Nanobody swaps against a LuxR family regulator

The starting design is a 117-residue nanobody, set against a helix-and-loop patch of a LuxR family regulatory protein from Flavobacteriales (possibly one domain of it). All structures and outcomes here are model predictions, not laboratory measurements.

Target: MSPSIAYKTLKLLRNPQEFHLKKCHENIKLSSREIEVLEQLSRGLNYNIIALNLFLSPSTIRKHIENIYTKLKVHNKLEAIEKAKTNRII

Starting nanobody: QVQLVESGGGLVQAGDSLRLSCAASGRTFILRNMGWFRQAPGKERERVASINVIDGDTDYADSVKGRFTISRDNAKRTLYLQMNTLKPEDTAVYYCAANTPLLTRYWGQGTQVTVSS

Predicted structure:
């Protein structure tokens, strides 16, 4: 059990830069399922693999991705991943 | 580390109902998704229904929508599949499945469901 990584992460979040990150996060609200889908997209997985991993149909995955794009106000996968990383969603 | 045990399969006539159960046991793990899959002779295993353990969101294959209902009892760590209006094409071995946040997947042994015309 190593607290060092978790502790360092918490310390970084408590500085003034953390205040700015919290302000950015308050503008974007993805569901837990949408975050799971986005995390797998960022790993380069295609829709069929993500569907298998999450026990969903590929059409359901497409629907989640459309909702993600709408919520992030982006139009493609690269923009979604970039915006999500900038806002520390993923 | 997680054991899944199915029960409730059997031989029934077309139009009948069955309820499958899947008890999850083993070391403490956080499960993310649970579901039912089936495999008929000579066919690939297919997803039947699933439920997200965190938010309860469900998903069904088109072939079973309106006839099957997936549900879960959190207190008993048991997954259910209520199968109504069974058809001969529903004949298969039904498997319970679950995964963790790390996507490790666990399968049960399967329970046979046979629907005669």
């Amino acid at each position: 059990m190593s607290p060092s990584i978790a502790y360092k992460t918490l310390k970084l979040l408590r500085n003034p830069q953390e205040f700015h990150l919290k302000k950015c996060h308050e503008n974007i609200k993805l569901s837990s399922r949408e975050i799971e889908v986005l995390e797998q997209l960022s790993r380069g997985l295609n829709y069929n693999i993500i569907a298998l991993n999450l026990f969903l149909s590929p059409s359901t995955i497409r629907k989640h991705i459309e909702n993600i794009y709408t919520k992030l106000k982006v139009h493609n996968k690269l923009e979604a991943i970039e915006k999500a990383k900038t806002n520390r969603i993923i | 580390q997680v054991q899944l045990v199915e029960s409730g399969g059997g031989l029934v006539q077309a139009g009948d109902s069955l309820r499958l159960s899947c008890a999850a046991s083993g070391r403490t793990f956080i499960l993310r998704n649970m579901g039912w899959f089936r495999q008929a002779p000579g066919k690939e295993r297919e997803r039947v229904a699933s439920i997200n353990v965190i938010d309860g969101d469900t998903d069904y294959a088109d072939s079973v929508k309106g006839r099957f209902t997936i549900s879960r009892d959190n207190a008993k760590r048991t997954l259910y599949l209520q199968m109504n209006t069974l058809k001969p094409e529903d004949t298969a071995v039904y498997y319970c499945a679950a995964n963790t946040p790390l996507l490790t997947r666990y399968w049960g042994q399967g329970t046979q469901v046979t629907v005669s015309s």

Numbering is sequential along each chain, not by an antibody scheme. The nanobody gathers around F55, in a target loop, using N33 (CDR1), F37 and R47 (framework), S50 (CDR2), and A97, N99 and R105 (CDR3). Binder S50 and N99 also hydrogen-bond to the target backbone at F55 and N53. Binder R47 and D59 lie against target L56, and binder L103 against target N53. Target R33 forms a hydrogen bond with binder N33 and a salt bridge with binder D57.

Each mutant carries one swap and is compared with the template, meaning the best design so far.

If we introduce D59I in CDR2, predicted binding becomes far looser. The aspartate rests against target L56, so a hydrophobic replacement looks reasonable, yet the model can no longer place the nanobody with confidence. That contact does not explain so large a drop, though the site may need a polar side chain. The template keeps D59.

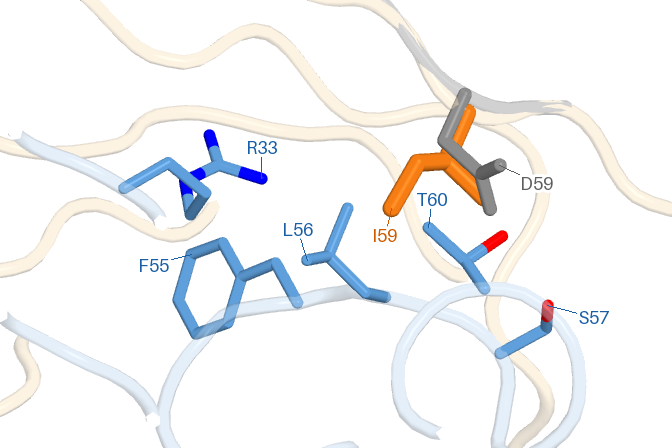
D59I laid onto the earlier pose near target R33, L56 and T60, with the old side chain gray, the new one orange and target residues blue. In every panel, a dashed line is a polar contact in that particular model; the description keeps to bonds found in a majority of the models.

Per the model, binding after R32N in CDR1 moves neither up nor down. Arginine and asparagine both only graze target E36, so the positive charge seems to add little in this template. The swap is not kept.

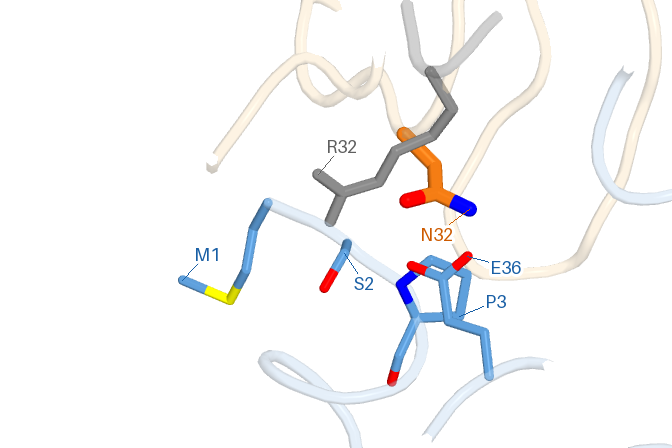
R32N with target M1, S2, P3 and E36.

The binder with R105L in CDR3 is a comparable predicted hit to the template. Leucine lies against target F55 as arginine does, suggesting that a hydrocarbon surface serves here with or without a charge. R105 stays.

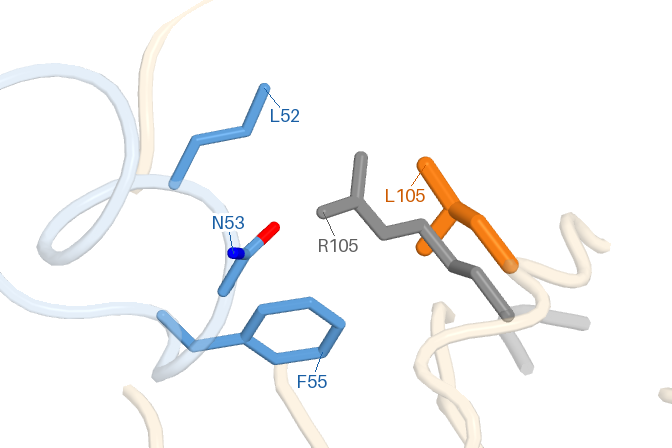
R105L with target L52, N53 and F55.

With M34F in CDR1, we can expect steady binding. Both side chains only brush target F55, and this position usually points into a nanobody's core. Binder I54 picks up a contact with target S32, to no evident benefit, and the template is unchanged.

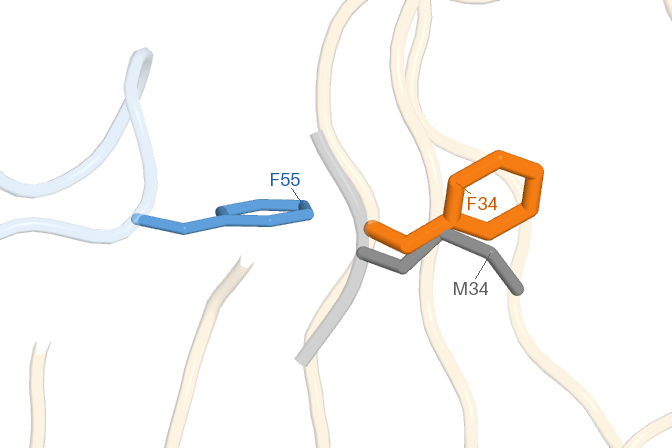
M34F with target F55.

Modelled binding after N33V in CDR1 stays level. Valine gives up the hydrogen bond to target R33, but keeps the contact with F55 and adds one with neighboring L54. The extra hydrophobic contact may offset the lost bond. N33 is retained.

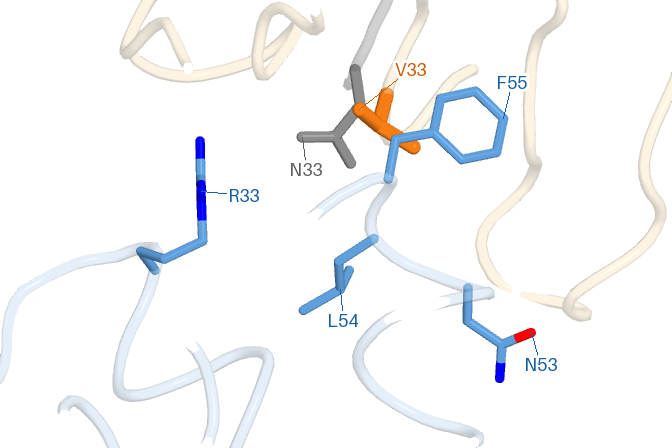
N33V with target R33, N53, L54 and F55.

G35L, at the end of CDR1, makes a far weaker predicted hit. Glycine sits just within reach of target F55, and with leucine there the model finds no reliable arrangement for the complex. The added side chain probably takes space that the target's ring needs. G35 stays.

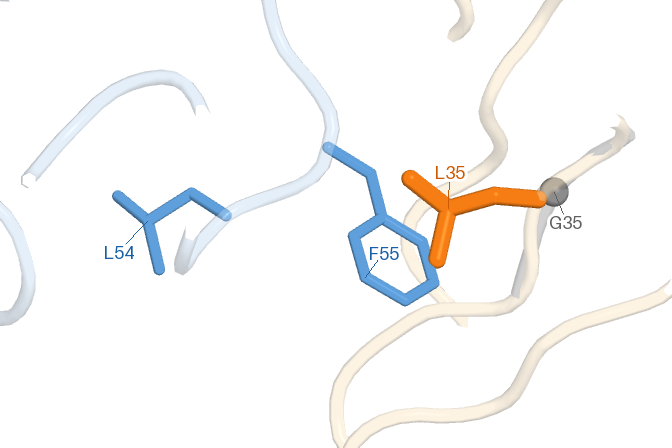
G35L laid onto the earlier pose beside target L54 and F55.

If we introduce N99W in CDR3, the model predicts far looser binding. Asparagine hydrogen-bonds to the backbone of target N53 while flanking F55, whereas the tryptophan mutant has no dependable pose. The bulky ring likely cannot make the same bond or fit the same space, and the swap is dropped.

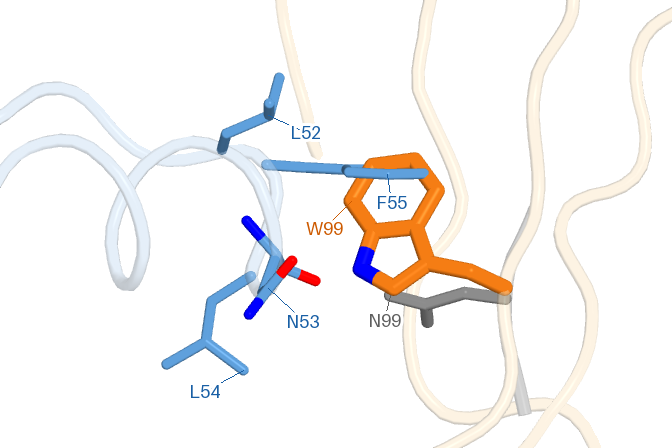
N99W laid onto the earlier pose beside target L52, N53, L54 and F55.

Per the model, binding after N52Y in CDR2 moves upward. Asparagine hardly reaches target R33 and E36. Tyrosine lies along target S32 and R33 and hydrogen-bonds to E36 and the backbone of S32. A long ring with a hydroxyl tip appears to suit this polar helix, enough to outweigh the loss of the salt bridge between binder D57 and target R33. This mutant becomes the template.

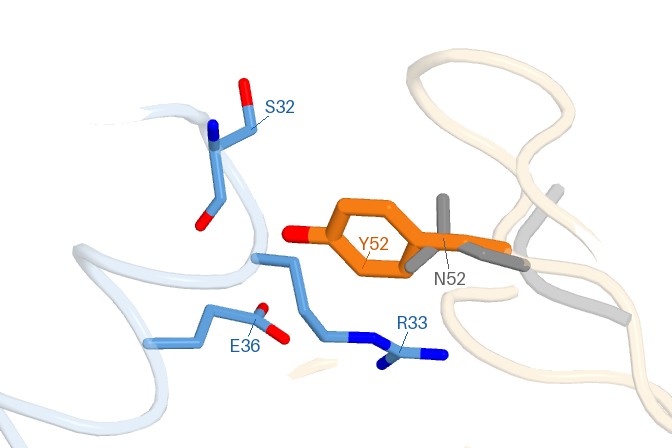
N52Y with target S32, R33 and E36.

The binder with N33T is a weaker predicted hit. In this template, asparagine hydrogen-bonds to target R33 and touches both L54 and F55, while threonine holds only F55. Unlike valine earlier, it loses the bond without having L54 to lean on, which may explain the difference. A new hydrogen bond from binder D59 to target T60 does not make up for it, and N33 remains.

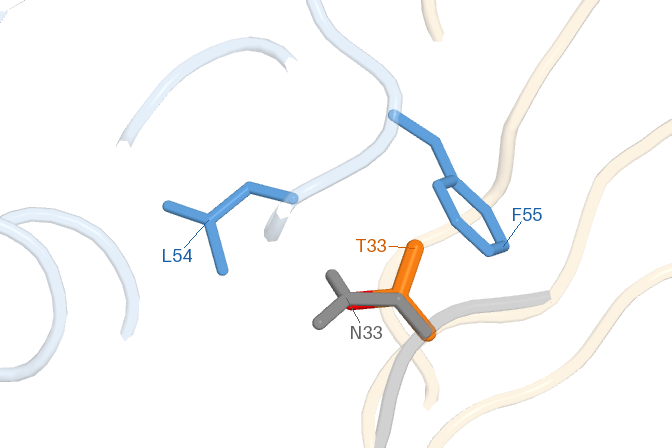
N33T with target L54 and F55, the old binder laid onto the new pose.

With A97Y in CDR3, expected binding is far looser. Alanine's methyl group sits directly against target F55, and tyrosine leaves the model unsure how the two proteins meet. There is probably no room for another ring here, so A97 is kept.

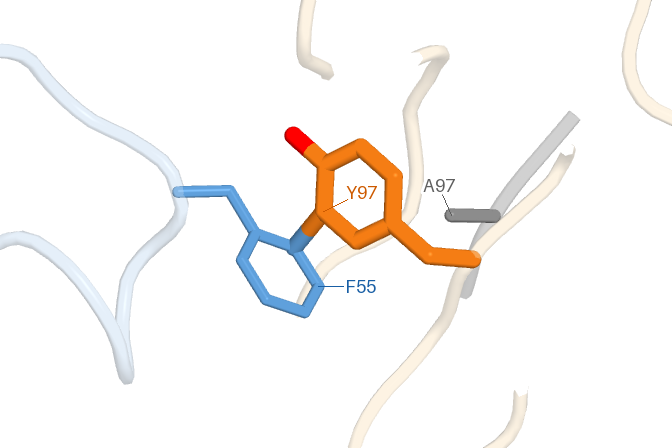
A97Y with target F55.

Computed binding after P101R in CDR3 goes up. Proline has no lasting contact with the target, but arginine reaches target E39 and forms a salt bridge, the likely source of the gain. Elsewhere, binder D59 gains a hydrogen bond to target T60, and binder Y52 loses its bond to the backbone of target S32. The template is now N52Y/P101R.

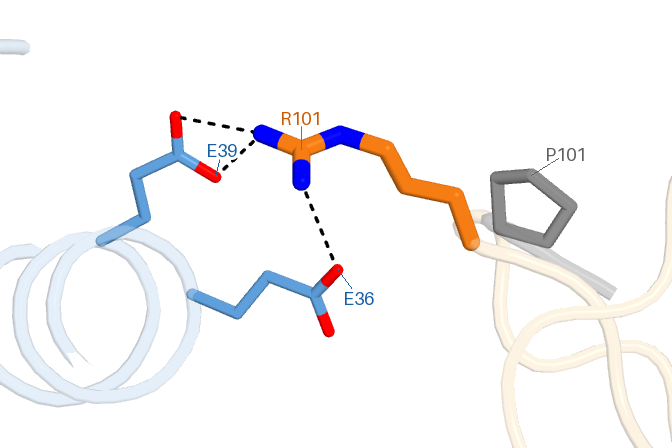
P101R with target E36 and E39.

N33T, tried on this new template, is a weaker predicted hit. This time threonine keeps the hydrogen bond to target R33 and the contact with F55, and binder L103 gains a contact with target Q40. The loss common to both threonine mutants is target L54, which valine does reach, so that contact may matter more than the hydrogen bond. N33 stays.

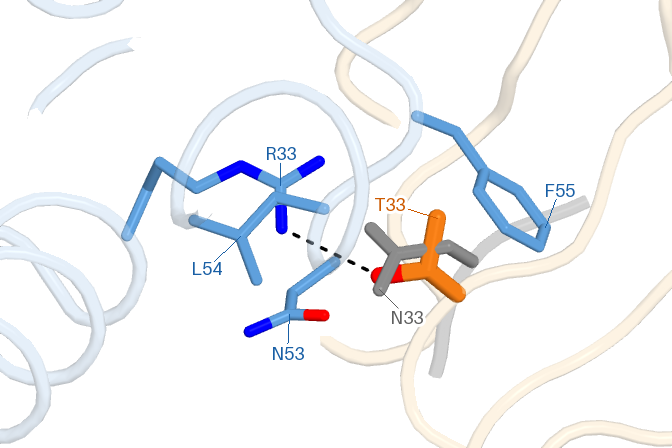
N33T with target R33, N53, L54 and F55.

If we introduce V53T in CDR2, predicted binding tightens. Neither valine nor the similarly shaped, more polar threonine makes a steady contact with the target, so the contacts do not explain the gain. An indirect effect on the loop carrying binder Y52 is possible. The template becomes N52Y/V53T/P101R.

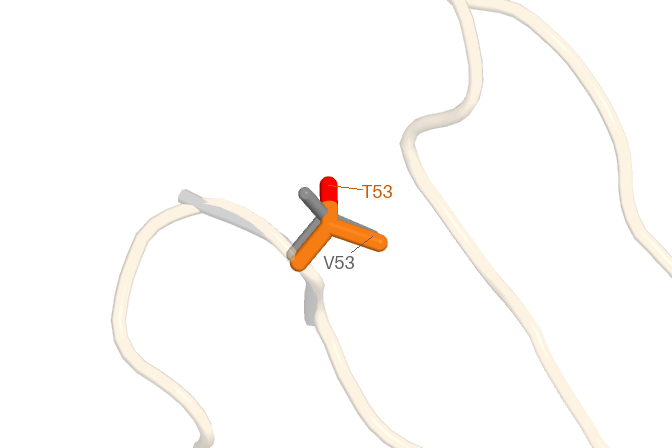
V53T, with no target residue close enough to be drawn.

Per the model, binding after A97F moves sharply downward. Phenylalanine still touches target F55, but binder N33 loses its contact with that ring. Binder Y52 and R105 also lose the hydrogen bonds they make in this template, to target S32 and the backbone of target L52. Together with A97Y, this suggests that bulk at position 97 pushes the interface out of place. The swap is dropped.

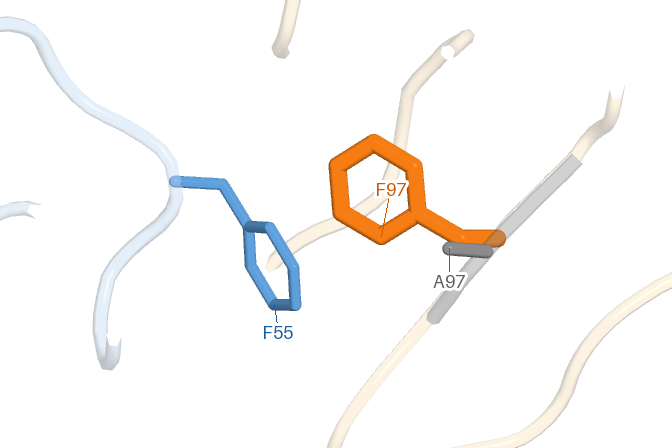
A97F with target F55.

The binder with R105K is a comparable predicted hit. Lysine keeps the charge, but loses arginine's hydrogen bond to the backbone of target L52 and only skims F55. Since leucine is also tolerated, neither interaction seems essential. The template keeps R105.

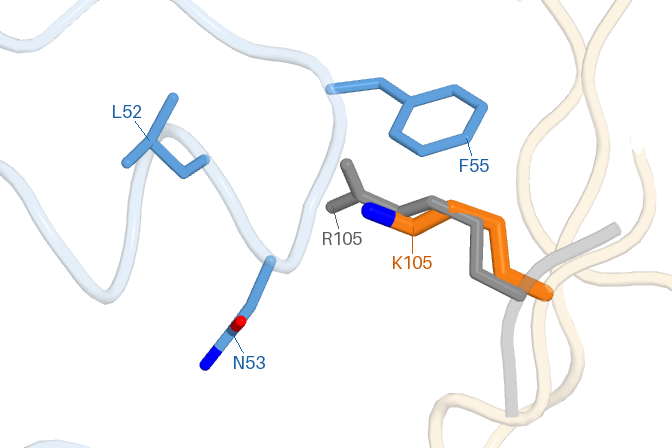
R105K with target L52, N53 and F55.

With G35F, modelled binding is far looser. Glycine's faint contact with target F55 gives way to a complex the model cannot settle on. As with leucine, the likely cause is crowding of the hollow that receives F55. G35 is retained.

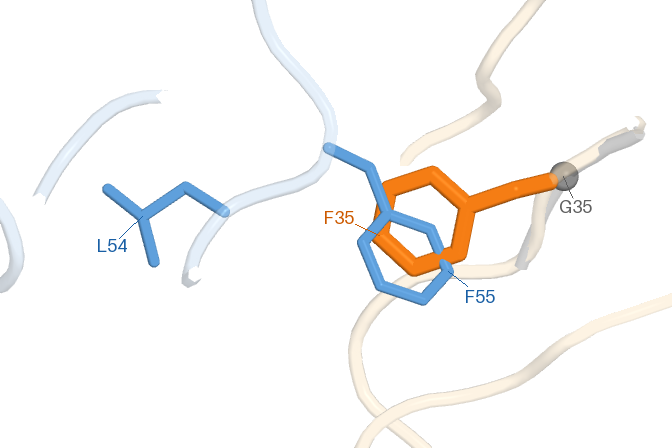
G35F laid onto the earlier pose beside target L54 and F55.

Predicted binding after L103T in CDR3 moves neither way. Threonine rests against target N53 just as leucine does, so this contact apparently does not need a large hydrophobic side chain. The template is unchanged.

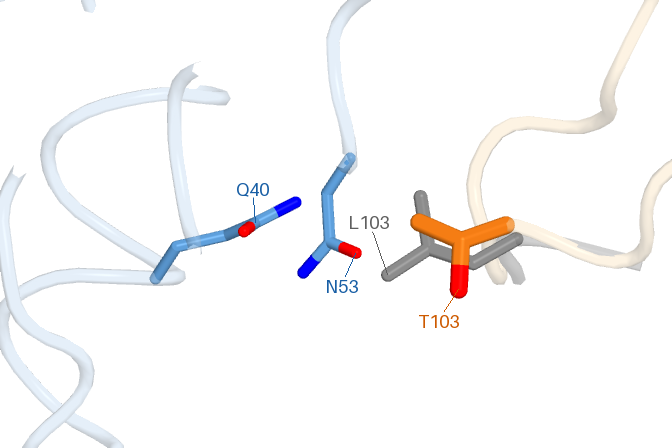
L103T with target Q40 and N53.

The best design overall is N52Y/V53T/P101R. It is predicted to bind far better than the starting nanobody, with moderate confidence in the modelled interface.

Final nanobody: QVQLVESGGGLVQAGDSLRLSCAASGRTFILRNMGWFRQAPGKERERVASIYTIDGDTDYADSVKGRFTISRDNAKRTLYLQMNTLKPEDTAVYYCAANTRLLTRYWGQGTQVTVSS

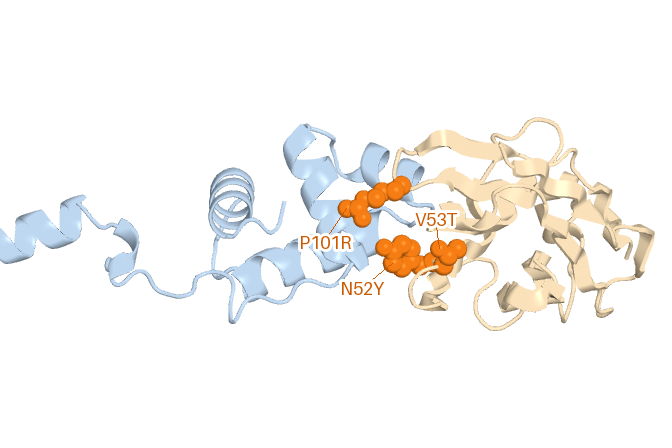
The whole final complex, with the target pale blue, the binder pale orange and the side chains changed by N52Y/V53T/P101R as orange spheres.

Above all, the predictions favor a roomy pocket for target F55, lined by binder N33, F37, R47, S50, A97, N99 and R105. They favor glycine at binder position 35, alanine at 97, and compact polar residues at 50 and 99 that can hydrogen-bond to the target backbone. Position 33 fares best with a side chain that reaches target L54, such as asparagine or valine, and position 59 with aspartate, which meets target L56 and T60.

Beside the pocket, the predictions favor longer side chains that reach the target's acidic helix: tyrosine at binder position 52 for target S32, R33 and E36, and arginine at 101 for target E39. Threonine is preferred at binder position 53 for reasons the contacts leave open. Binder positions 34, 103 and 105 tolerate the swaps tried. So does 32, though it is tested only in the starting design, and its arginine forms a salt bridge with target E36 in the final one. The changes to avoid, by these predictions, are bulky residues at binder positions 35, 97 and 99, isoleucine at 59 and threonine at 33.